# Shaping a minibinder for a uracil-DNA glycosylase

The target is the G/U mismatch-specific uracil-DNA glycosylase from Methylobacillus.

Target sequence: MPQQHMLVHSFPPAITPGCRVLILGSMPGKRSLEMQAYYAHPQNLFWPFITHLFNIPPESGYQERLRLLNQQHIGIWDVLKECVRTSSLDGDIEETSIVANDFSALFMQFPHIRHIFFNGSKAEQAFRRHVLKRQIIPAHLHYHKLPSTSPANASIKKEHKLAQWQQIISAIDG

Starting binder: DDYDDYDDDDDDDGDFQRAIRAFARWAKRQGYSPDEIEDLLEPIIEELPPEEAMRRFRRLAAR

A model of the two together, with the target as the first chain:
């Protein structure tokens, strides 16, 4: 089969002026793009963790979950704005196609963000490579890496991932 | 990430999650790092229906 190249675009940030914490993924997965919703894969632990940590009813609709998350002073976004993906076996992002989101502009618009939490190593690596090295970013931010909520991260069991994800509660107050 | 839970399945895991962890245990025995294991799993999980993904994991782990 010939290899297919797909241009993919990430979502707008889900953030409000009162947010103190920003959680970043690298780029939405295939299911999230299909559903046009953050972390939509049924096996992704993001929403189970968030709804557990903040006592959000698990039957809440997607837009309600976003609103309640923002009420907890937490915003979400992804590091990459767009990239080209191959559709199958290689799975690789075409490096020269990568466009990162404009974080300099985001932090000017949302000056109360103090803590950045990376959902997985890929998000952290993308931010350091494509944002910190290329954009003017405030020096006061604190960076944290969390174990990825993706089902592809099989190295850490769910309860231990959740224990690390509890760090976001402390950051809201600091 | 130095923390390693591959050998300690959660009682609440479904069949899909158990297949992923079994593949990850096999891949660890073959010398793959956690990042490499995630890279192997991600396209299978994202692109295939669960039953087909489980068949793929079983074929790879049988080697």
């Amino acid at each position: 089969m010939p290899q297919q190249h797909m241009l993919v675009h990430s979502f707008p940030p889900a953030i409000t002026p009162g947010c103190r914490v920003l959680i970043l993924g690298s780029m939405p997965g295939k299911r999230s793009l299909e559903m046009q919703a953050y972390y939509a894969h049924p096996q992704n632990l993001f929403w189970p963790f968030i709804t557990h940590l903040f006592n959000i009813p698990p039957e809440s609709g997607y837009q309600e979950r976003l609103r309640l998350l923002n009420q907890q002073h937490i915003g979400i976004w992804d590091v990459l704005k767009e990239c080209v993906r191959t559709s199958s076996l290689d799975g690789d992002i075409e490096e020269t196609s990568i466009v990162a989101n404009d974080f300099s502009a985001l932090f000017m618009q949302f000056p109360h963000i103090r803590h950045i939490f990376f959902n997985g190593s890929k998000a952290e690596q993308a931010f350091r490579r494509h944002v910190l090295k290329r954009q003017i970013i405030p020096a006061h931010l604190h960076y944290h890496k969390l174990p990825s909520t993706s089902p592809a991260n099989a190295s850490i069991k769910k309860e231990h991932k959740l224990a690390q994800w509890q760090q976001i509660i402390s950051a809201i107050d600091g | 990430d130095d923390y390693d839970d591959y050998d300690d399945d959660d009682d609440d895991d479904g069949d899909f999650q158990r297949a992923i962890r079994a593949f990850a245990r096999w891949a660890k025995r073959q010398g793959y790092s956690p990042d490499e294991i995630e890279d192997l799993l991600e396209p299978i999980i994202e692109e295939l229906p669960p039953e087909e993904a489980m068949r793929r994991f079983r074929r790879l782990a049988a080697r």

All structures and binding effects described here are computed, not measured.

## The rim of the interface

Q: What happens when the binder takes Tyr3 to Lys, Arg21 to Glu, Glu38 to Ala and Glu46 to Asp? Tyr3 contacts target Ile156 and His160, Arg21 grazes target Ala154 and Lys157, Glu38 lies against target Ala152 and Asn153, and Glu46 hydrogen-bonds to target Lys30's backbone.

A: Predicted binding is unchanged, so the starting design remains the template, the best so far. The binder shifts, and positions 3, 21 and 38 lose most of their contacts. Asp46 keeps the hydrogen bond, suggesting a shorter acid suffices.

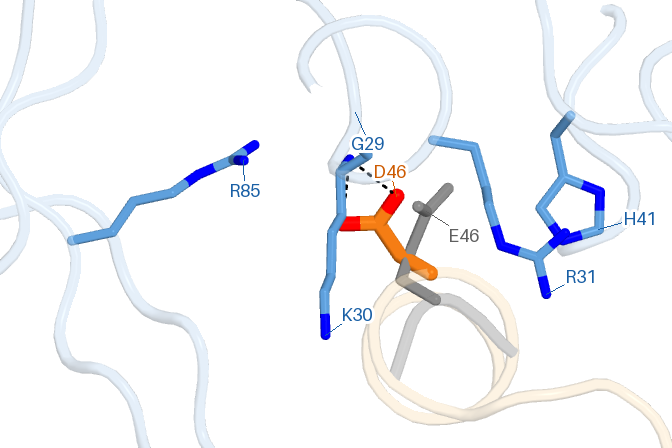
Glu46 to Asp near target Gly29, Lys30 and Arg31, with the old side chain gray, the new one orange and the target blue. In every panel, a dashed line is a polar contact in that particular model; the description keeps to bonds found in a majority of the models.

Q: Neither binder Asp35 nor Arg55 has a steady target contact. What about Asp35 to Gln with Arg55 to Ala?

A: The pair is predicted to be harmless, and the template stays. Gln35 hydrogen-bonds to target Ser121 without evident benefit.

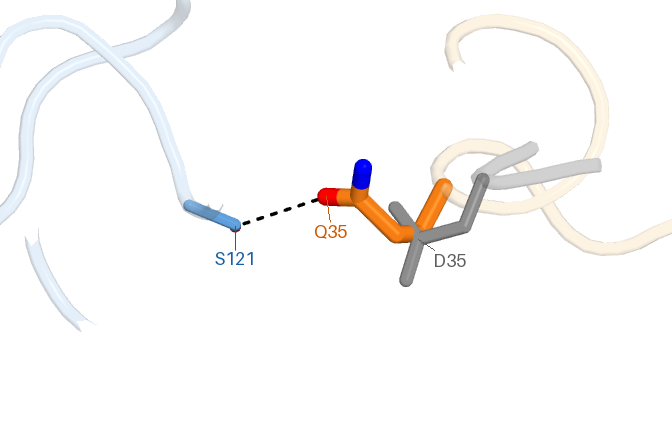
Asp35 to Gln beside target Ser121.

Q: Binder Asp8 and Glu42 form salt bridges with target Lys157 and Lys122, Asp15 has no steady partner, and Ile20 brushes target Pro151 and Ala154. How do Asp8 to Glu, Asp15 to Pro, Ile20 to Val and Glu42 to Met fare?

A: Predicted binding holds level, leaving the template in place. The binder moves and both bridges disappear, while Met42 settles against target Ala152. Neither bridge seems essential.

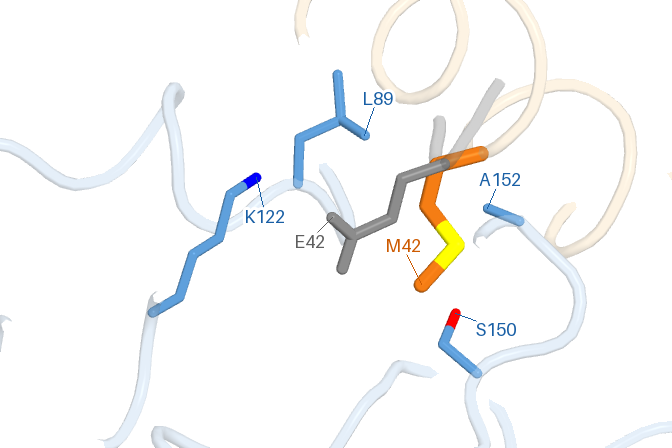
Glu42 to Met among target Leu89, Lys122 and Ala152.

## Helix contacts around target residues 151 to 155

Q: Binder Gln17 hydrogen-bonds to target Gln43, Asp11 has no steady contact, and Ile20 grazes target Pro151 and Ala154. What comes of Asp11 to Gly, Gln17 to Ile and Ile20 to Val?

A: This variant is predicted to bind about as well and is set aside. Ile17 only skims target Gln43, so that hydrogen bond looks dispensable.

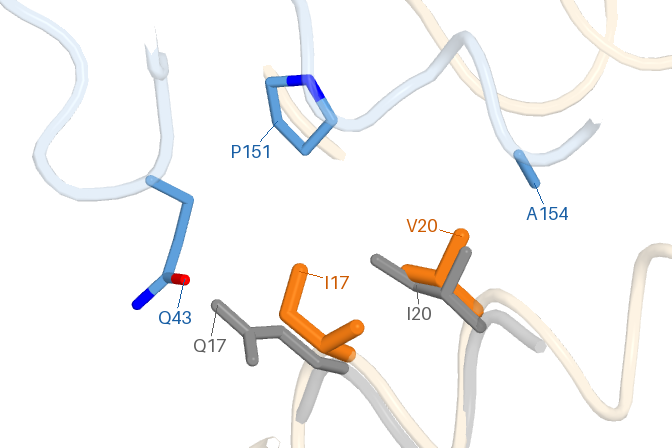
Gln17 to Ile and Ile20 to Val near target Gln43, Pro151 and Ala154.

Q: Binder Ile20 and Ala24 both lightly touch target Ala154, and Asp39 pairs with target Lys122. What about Ile20 to Tyr, Ala24 to Gly and Asp39 to Ile?

A: The variant is predicted to bind far worse, with no reliable placement, and is dropped. Tyrosine may crowd the interface, glycine may loosen the helix, and isoleucine cannot form a salt bridge. These effects cannot be separated.

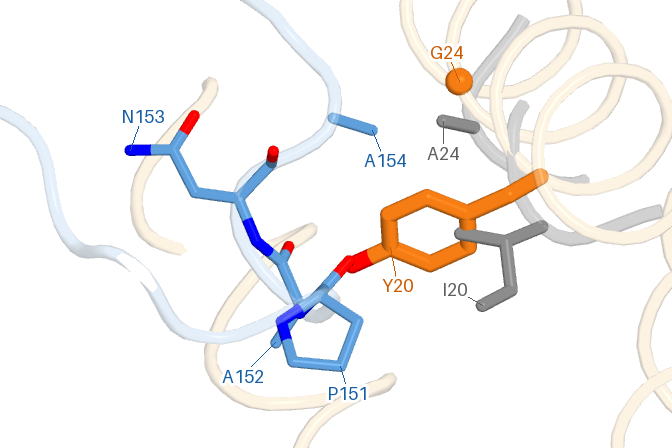
Ile20 to Tyr and Ala24 to Gly beside target residues Pro151 to Ala154.

Q: Binder Pro34 rests on target Ser155, while Asp35 has no steady contact. Do Pro34 to Lys and Asp35 to Gln matter?

A: They are predicted to be harmless but do not displace the template. Lys34 still lies against target Ser155, so this contact apparently needs no proline ring.

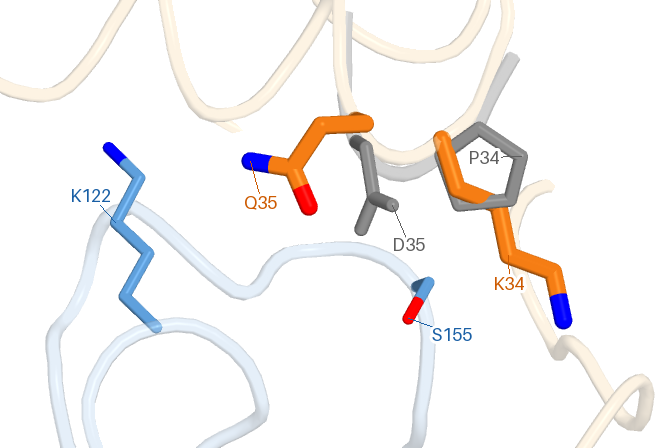
Pro34 to Lys and Asp35 to Gln near target Lys122 and Ser155.

Q: Binder Asp1 makes no steady contact, while Asp8, Gln17 and Leu41 meet target Lys157, Gln43 and Ala152, respectively. What follows from Asp1 to Glu, Asp8 to Gln, Gln17 to Ala and Leu41 to Phe?

A: Predicted binding is reduced, no dependable complex emerges, and the template stands. The polar contacts at 8 and 17 were expendable before, so suspicion falls on the bulky Phe41.

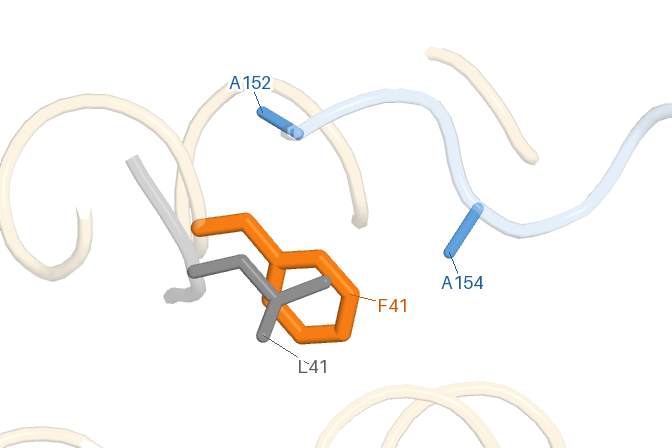
Leu41 to Phe beside target Ala152 and Ala154.

Q: Binder Ile45 nestles against target His41, Pro151 and Ala152, Glu46 meets target Gly29 and Lys30, and Asp4 has no steady partner. What about Asp4 to Val, Ile45 to Glu and Glu46 to Asp?

A: These mutations are expected to hurt and are discarded. The binder's position becomes uncertain. Since Asp46 was tolerated earlier, the likelier problem is Glu45, which would press a charge onto a largely nonpolar patch.

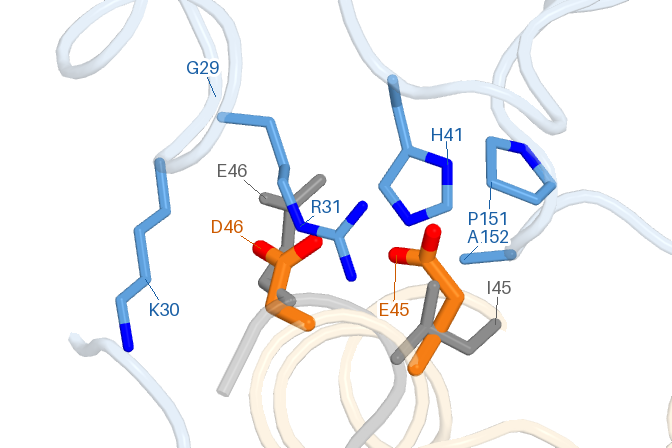
Ile45 to Glu and Glu46 to Asp near target Lys30, His41, Pro151 and Ala152.

Q: Binder Gln17 hydrogen-bonds to target Gln43, and Glu42 pairs with target Lys122. How do Gln17 to Met and Glu42 to Ala fare?

A: The variant is predicted to bind more tightly and becomes the template. Met17 lies across target Gln43 and Pro151, while Ala42 gives up the bridge and grazes target Ala152. Flexible methionine may cover nonpolar surface that the branched Ile17 missed, though Ala42 could also contribute.

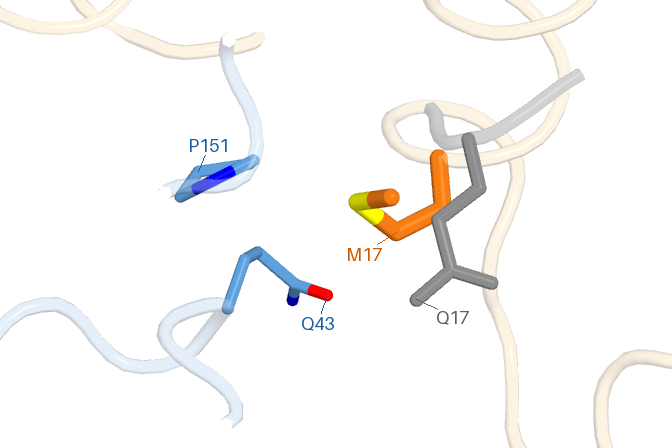
Gln17 to Met beside target Gln43 and Pro151.

Q: Binder Ile20 brushes target Pro151 and Ala154, Pro34 rests on target Ser155, and Pro43 skims target Leu89. What about Ile20 to Val, Pro34 to Lys and Pro43 to Ala?

A: Predicted binding is improved, and all three enter the template. The binder shifts, Ala43 has no steady contact, and Met17 leaves target Gln43. The contacts do not explain the gain, although alanine generally suits a helix better than proline.

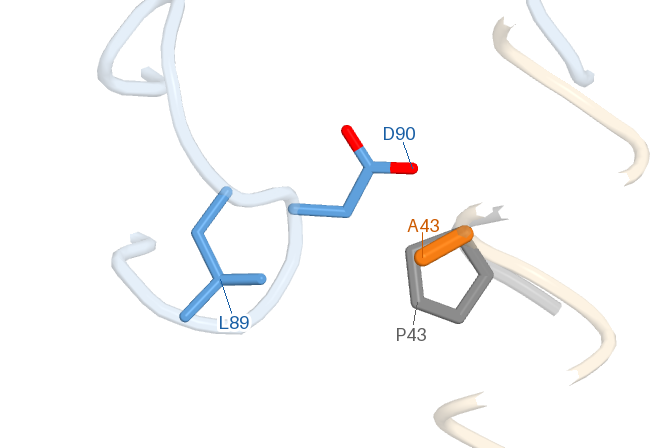
Pro43 to Ala near target Leu89 and Asp90.

## The surface around target Gln43 and Ala152

Q: Binder Phe16 covers target Gln43 and Pro151, Ala42 and Glu47 graze target Ala152 and Lys30, and Tyr6 now lacks a steady contact. What do Tyr6 to Asp, Phe16 to Met, Ala42 to Ser and Glu47 to Lys do?

A: The set is predicted to be very harmful and is rejected. No convincing complex forms. Losing the Phe16 ring may matter, as may placing a positive charge near target Lys30.

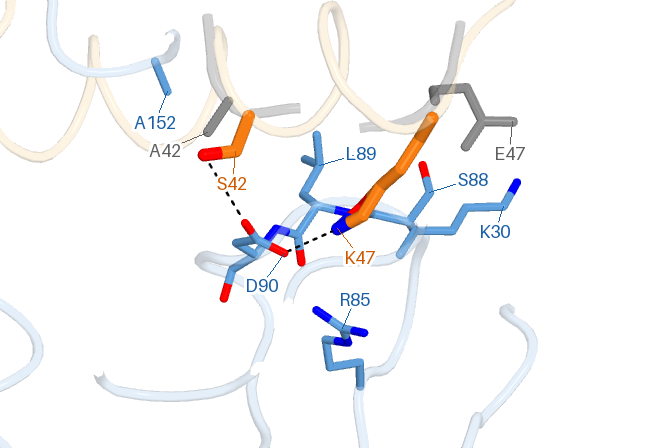
Glu47 to Lys and Ala42 to Ser near target Lys30, Arg85 and Ala152.

Q: What if Phe16 to Met comes with Asp39 to Asn and Ala42 to Gly? The original binder residues meet target Gln43 and Pro151, Lys122, and Ala152, respectively.

A: This variant is predicted to bind much more weakly, so the template stays. Met16 makes no steady contact, and Asn39 trades the salt bridge for a hydrogen bond. Met16 is shared with the previous variant, which implicates the missing ring, but the lost charge and a helix-loosening glycine may contribute.

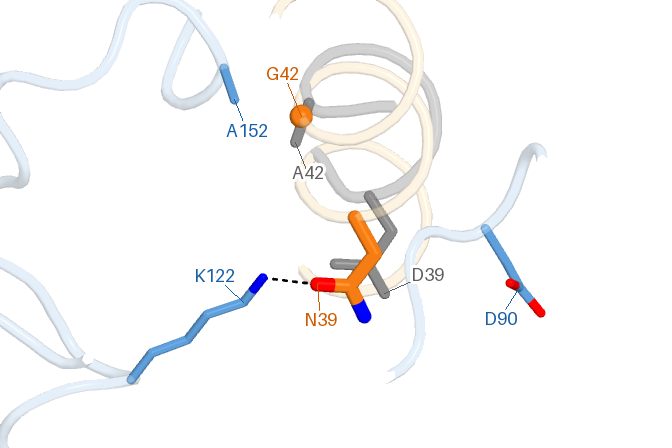
Asp39 to Asn and Ala42 to Gly near target Lys122 and Ala152.

Q: Binder Leu41 lies against target Ala152, whereas Asp13, Trp26 and Ser33 have no steady target contacts. What about Asp13 to Phe, Trp26 to Lys, Ser33 to Thr and Leu41 to Ser?

A: Together they are expected to help, and they form the new template. Phe13 reaches target Gln43, Leu45 and Lys158, binder Asp9 gains a salt bridge to that lysine, and Ser41 keeps touching target Ala152. A ring covering leucine and the carbon stretch of lysine is the most plausible cause, though it is not tested alone.

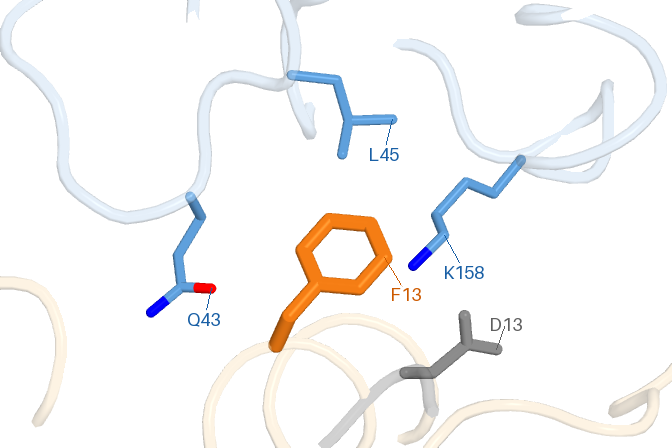
Asp13 to Phe near target Gln43, Leu45 and Lys158, with the old binder laid onto the new pose.

## The second helix and its neighbors

Q: Binder Ser41 touches target Ala152, while Leu40 and Ala43 have no steady partners. How do Leu40 to Met, Ser41 to His and Ala43 to Pro fare?

A: Predicted binding is unchanged, and the template is retained. His41 hydrogen-bonds to target Ala152's backbone, and Pro43 meets target Asp90. So position 41 can accept a polar ring, and proline at 43 is not necessarily a liability.

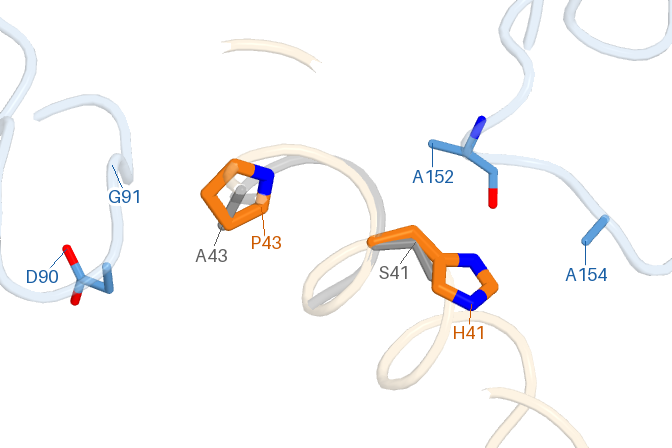
Ser41 to His and Ala43 to Pro near target Asp90 and Ala152.

Q: Binder Glu38 lies along target Ala152 and Asn153, and Ile45 sits on target His41, Pro151 and Ala152. What about Glu38 to Thr with Ile45 to Phe?

A: The pair is predicted to bind far worse, cannot be placed reliably, and is dropped. Phenylalanine may be too large for isoleucine's niche, though threonine, a poor helix former, could share the blame.

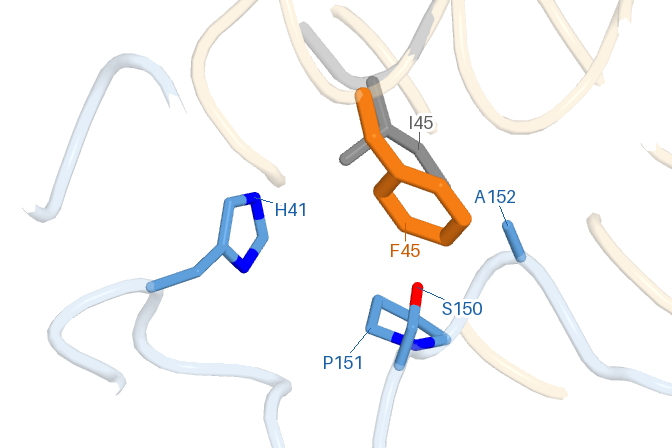
Ile45 to Phe near target His41, Pro151 and Ala152, with the variant laid onto the template's pose.

Q: Binder Asp7 has no steady contact, Arg21 grazes target Ala154, and Glu38 meets target Ala152 and Asn153. What results from Asp7 to Val, Arg21 to Lys and Glu38 to Ser?

A: Predicted binding is reduced, and the template stands. Ser38 loses target Asn153, and binder Asp9 approaches the like-charged target Glu159. Either could hurt, but Ala38 was tolerated in the starting design, so shortening alone is an uncertain explanation.

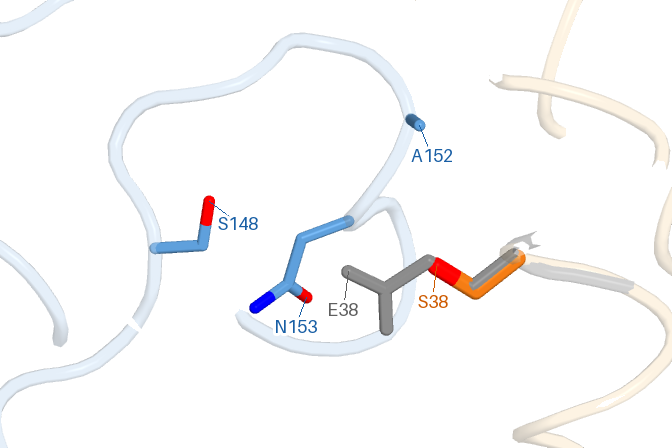
Glu38 to Ser near target Ser148, Ala152 and Asn153.

## What this target wants

The best design carries Asp13 to Phe, Gln17 to Met, Ile20 to Val, Trp26 to Lys, Ser33 to Thr, Pro34 to Lys, Leu41 to Ser, Glu42 to Ala and Pro43 to Ala. It is predicted to bind far better than the start, with a confidently modelled interface.

Final binder: DDYDDYDDDDDDFGDFMRAVRAFARKAKRQGYTKDEIEDLSAAIIEELPPEEAMRRFRRLAAR

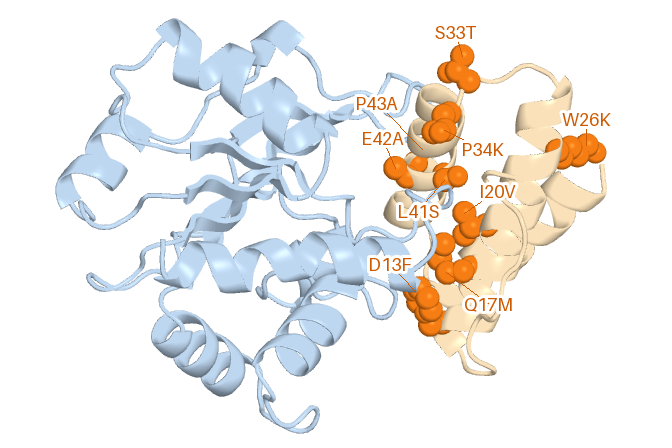
The final complex, with the target pale blue, the binder pale orange and side chains that differ from the start as orange spheres.

The predictions favor nonpolar coverage of target Gln43, Leu45 and the Pro151 to Ala154 loop. On the binder, that means aromatic rings at 13 and 16, methionine at 17, and compact branched side chains at 20 and 45. They also favor keeping Glu38 along the loop, Asp39 opposite target Lys122, and an acid at 46 by target Lys30's backbone. The starting polar contacts at 8, 17 and 42 appear optional.

Methionine at 16, tyrosine at 20, phenylalanine at 41, charge or extra bulk at 45, and glycine within the helices are best avoided. Each appears only in variants predicted to bind worse, though always alongside other mutations.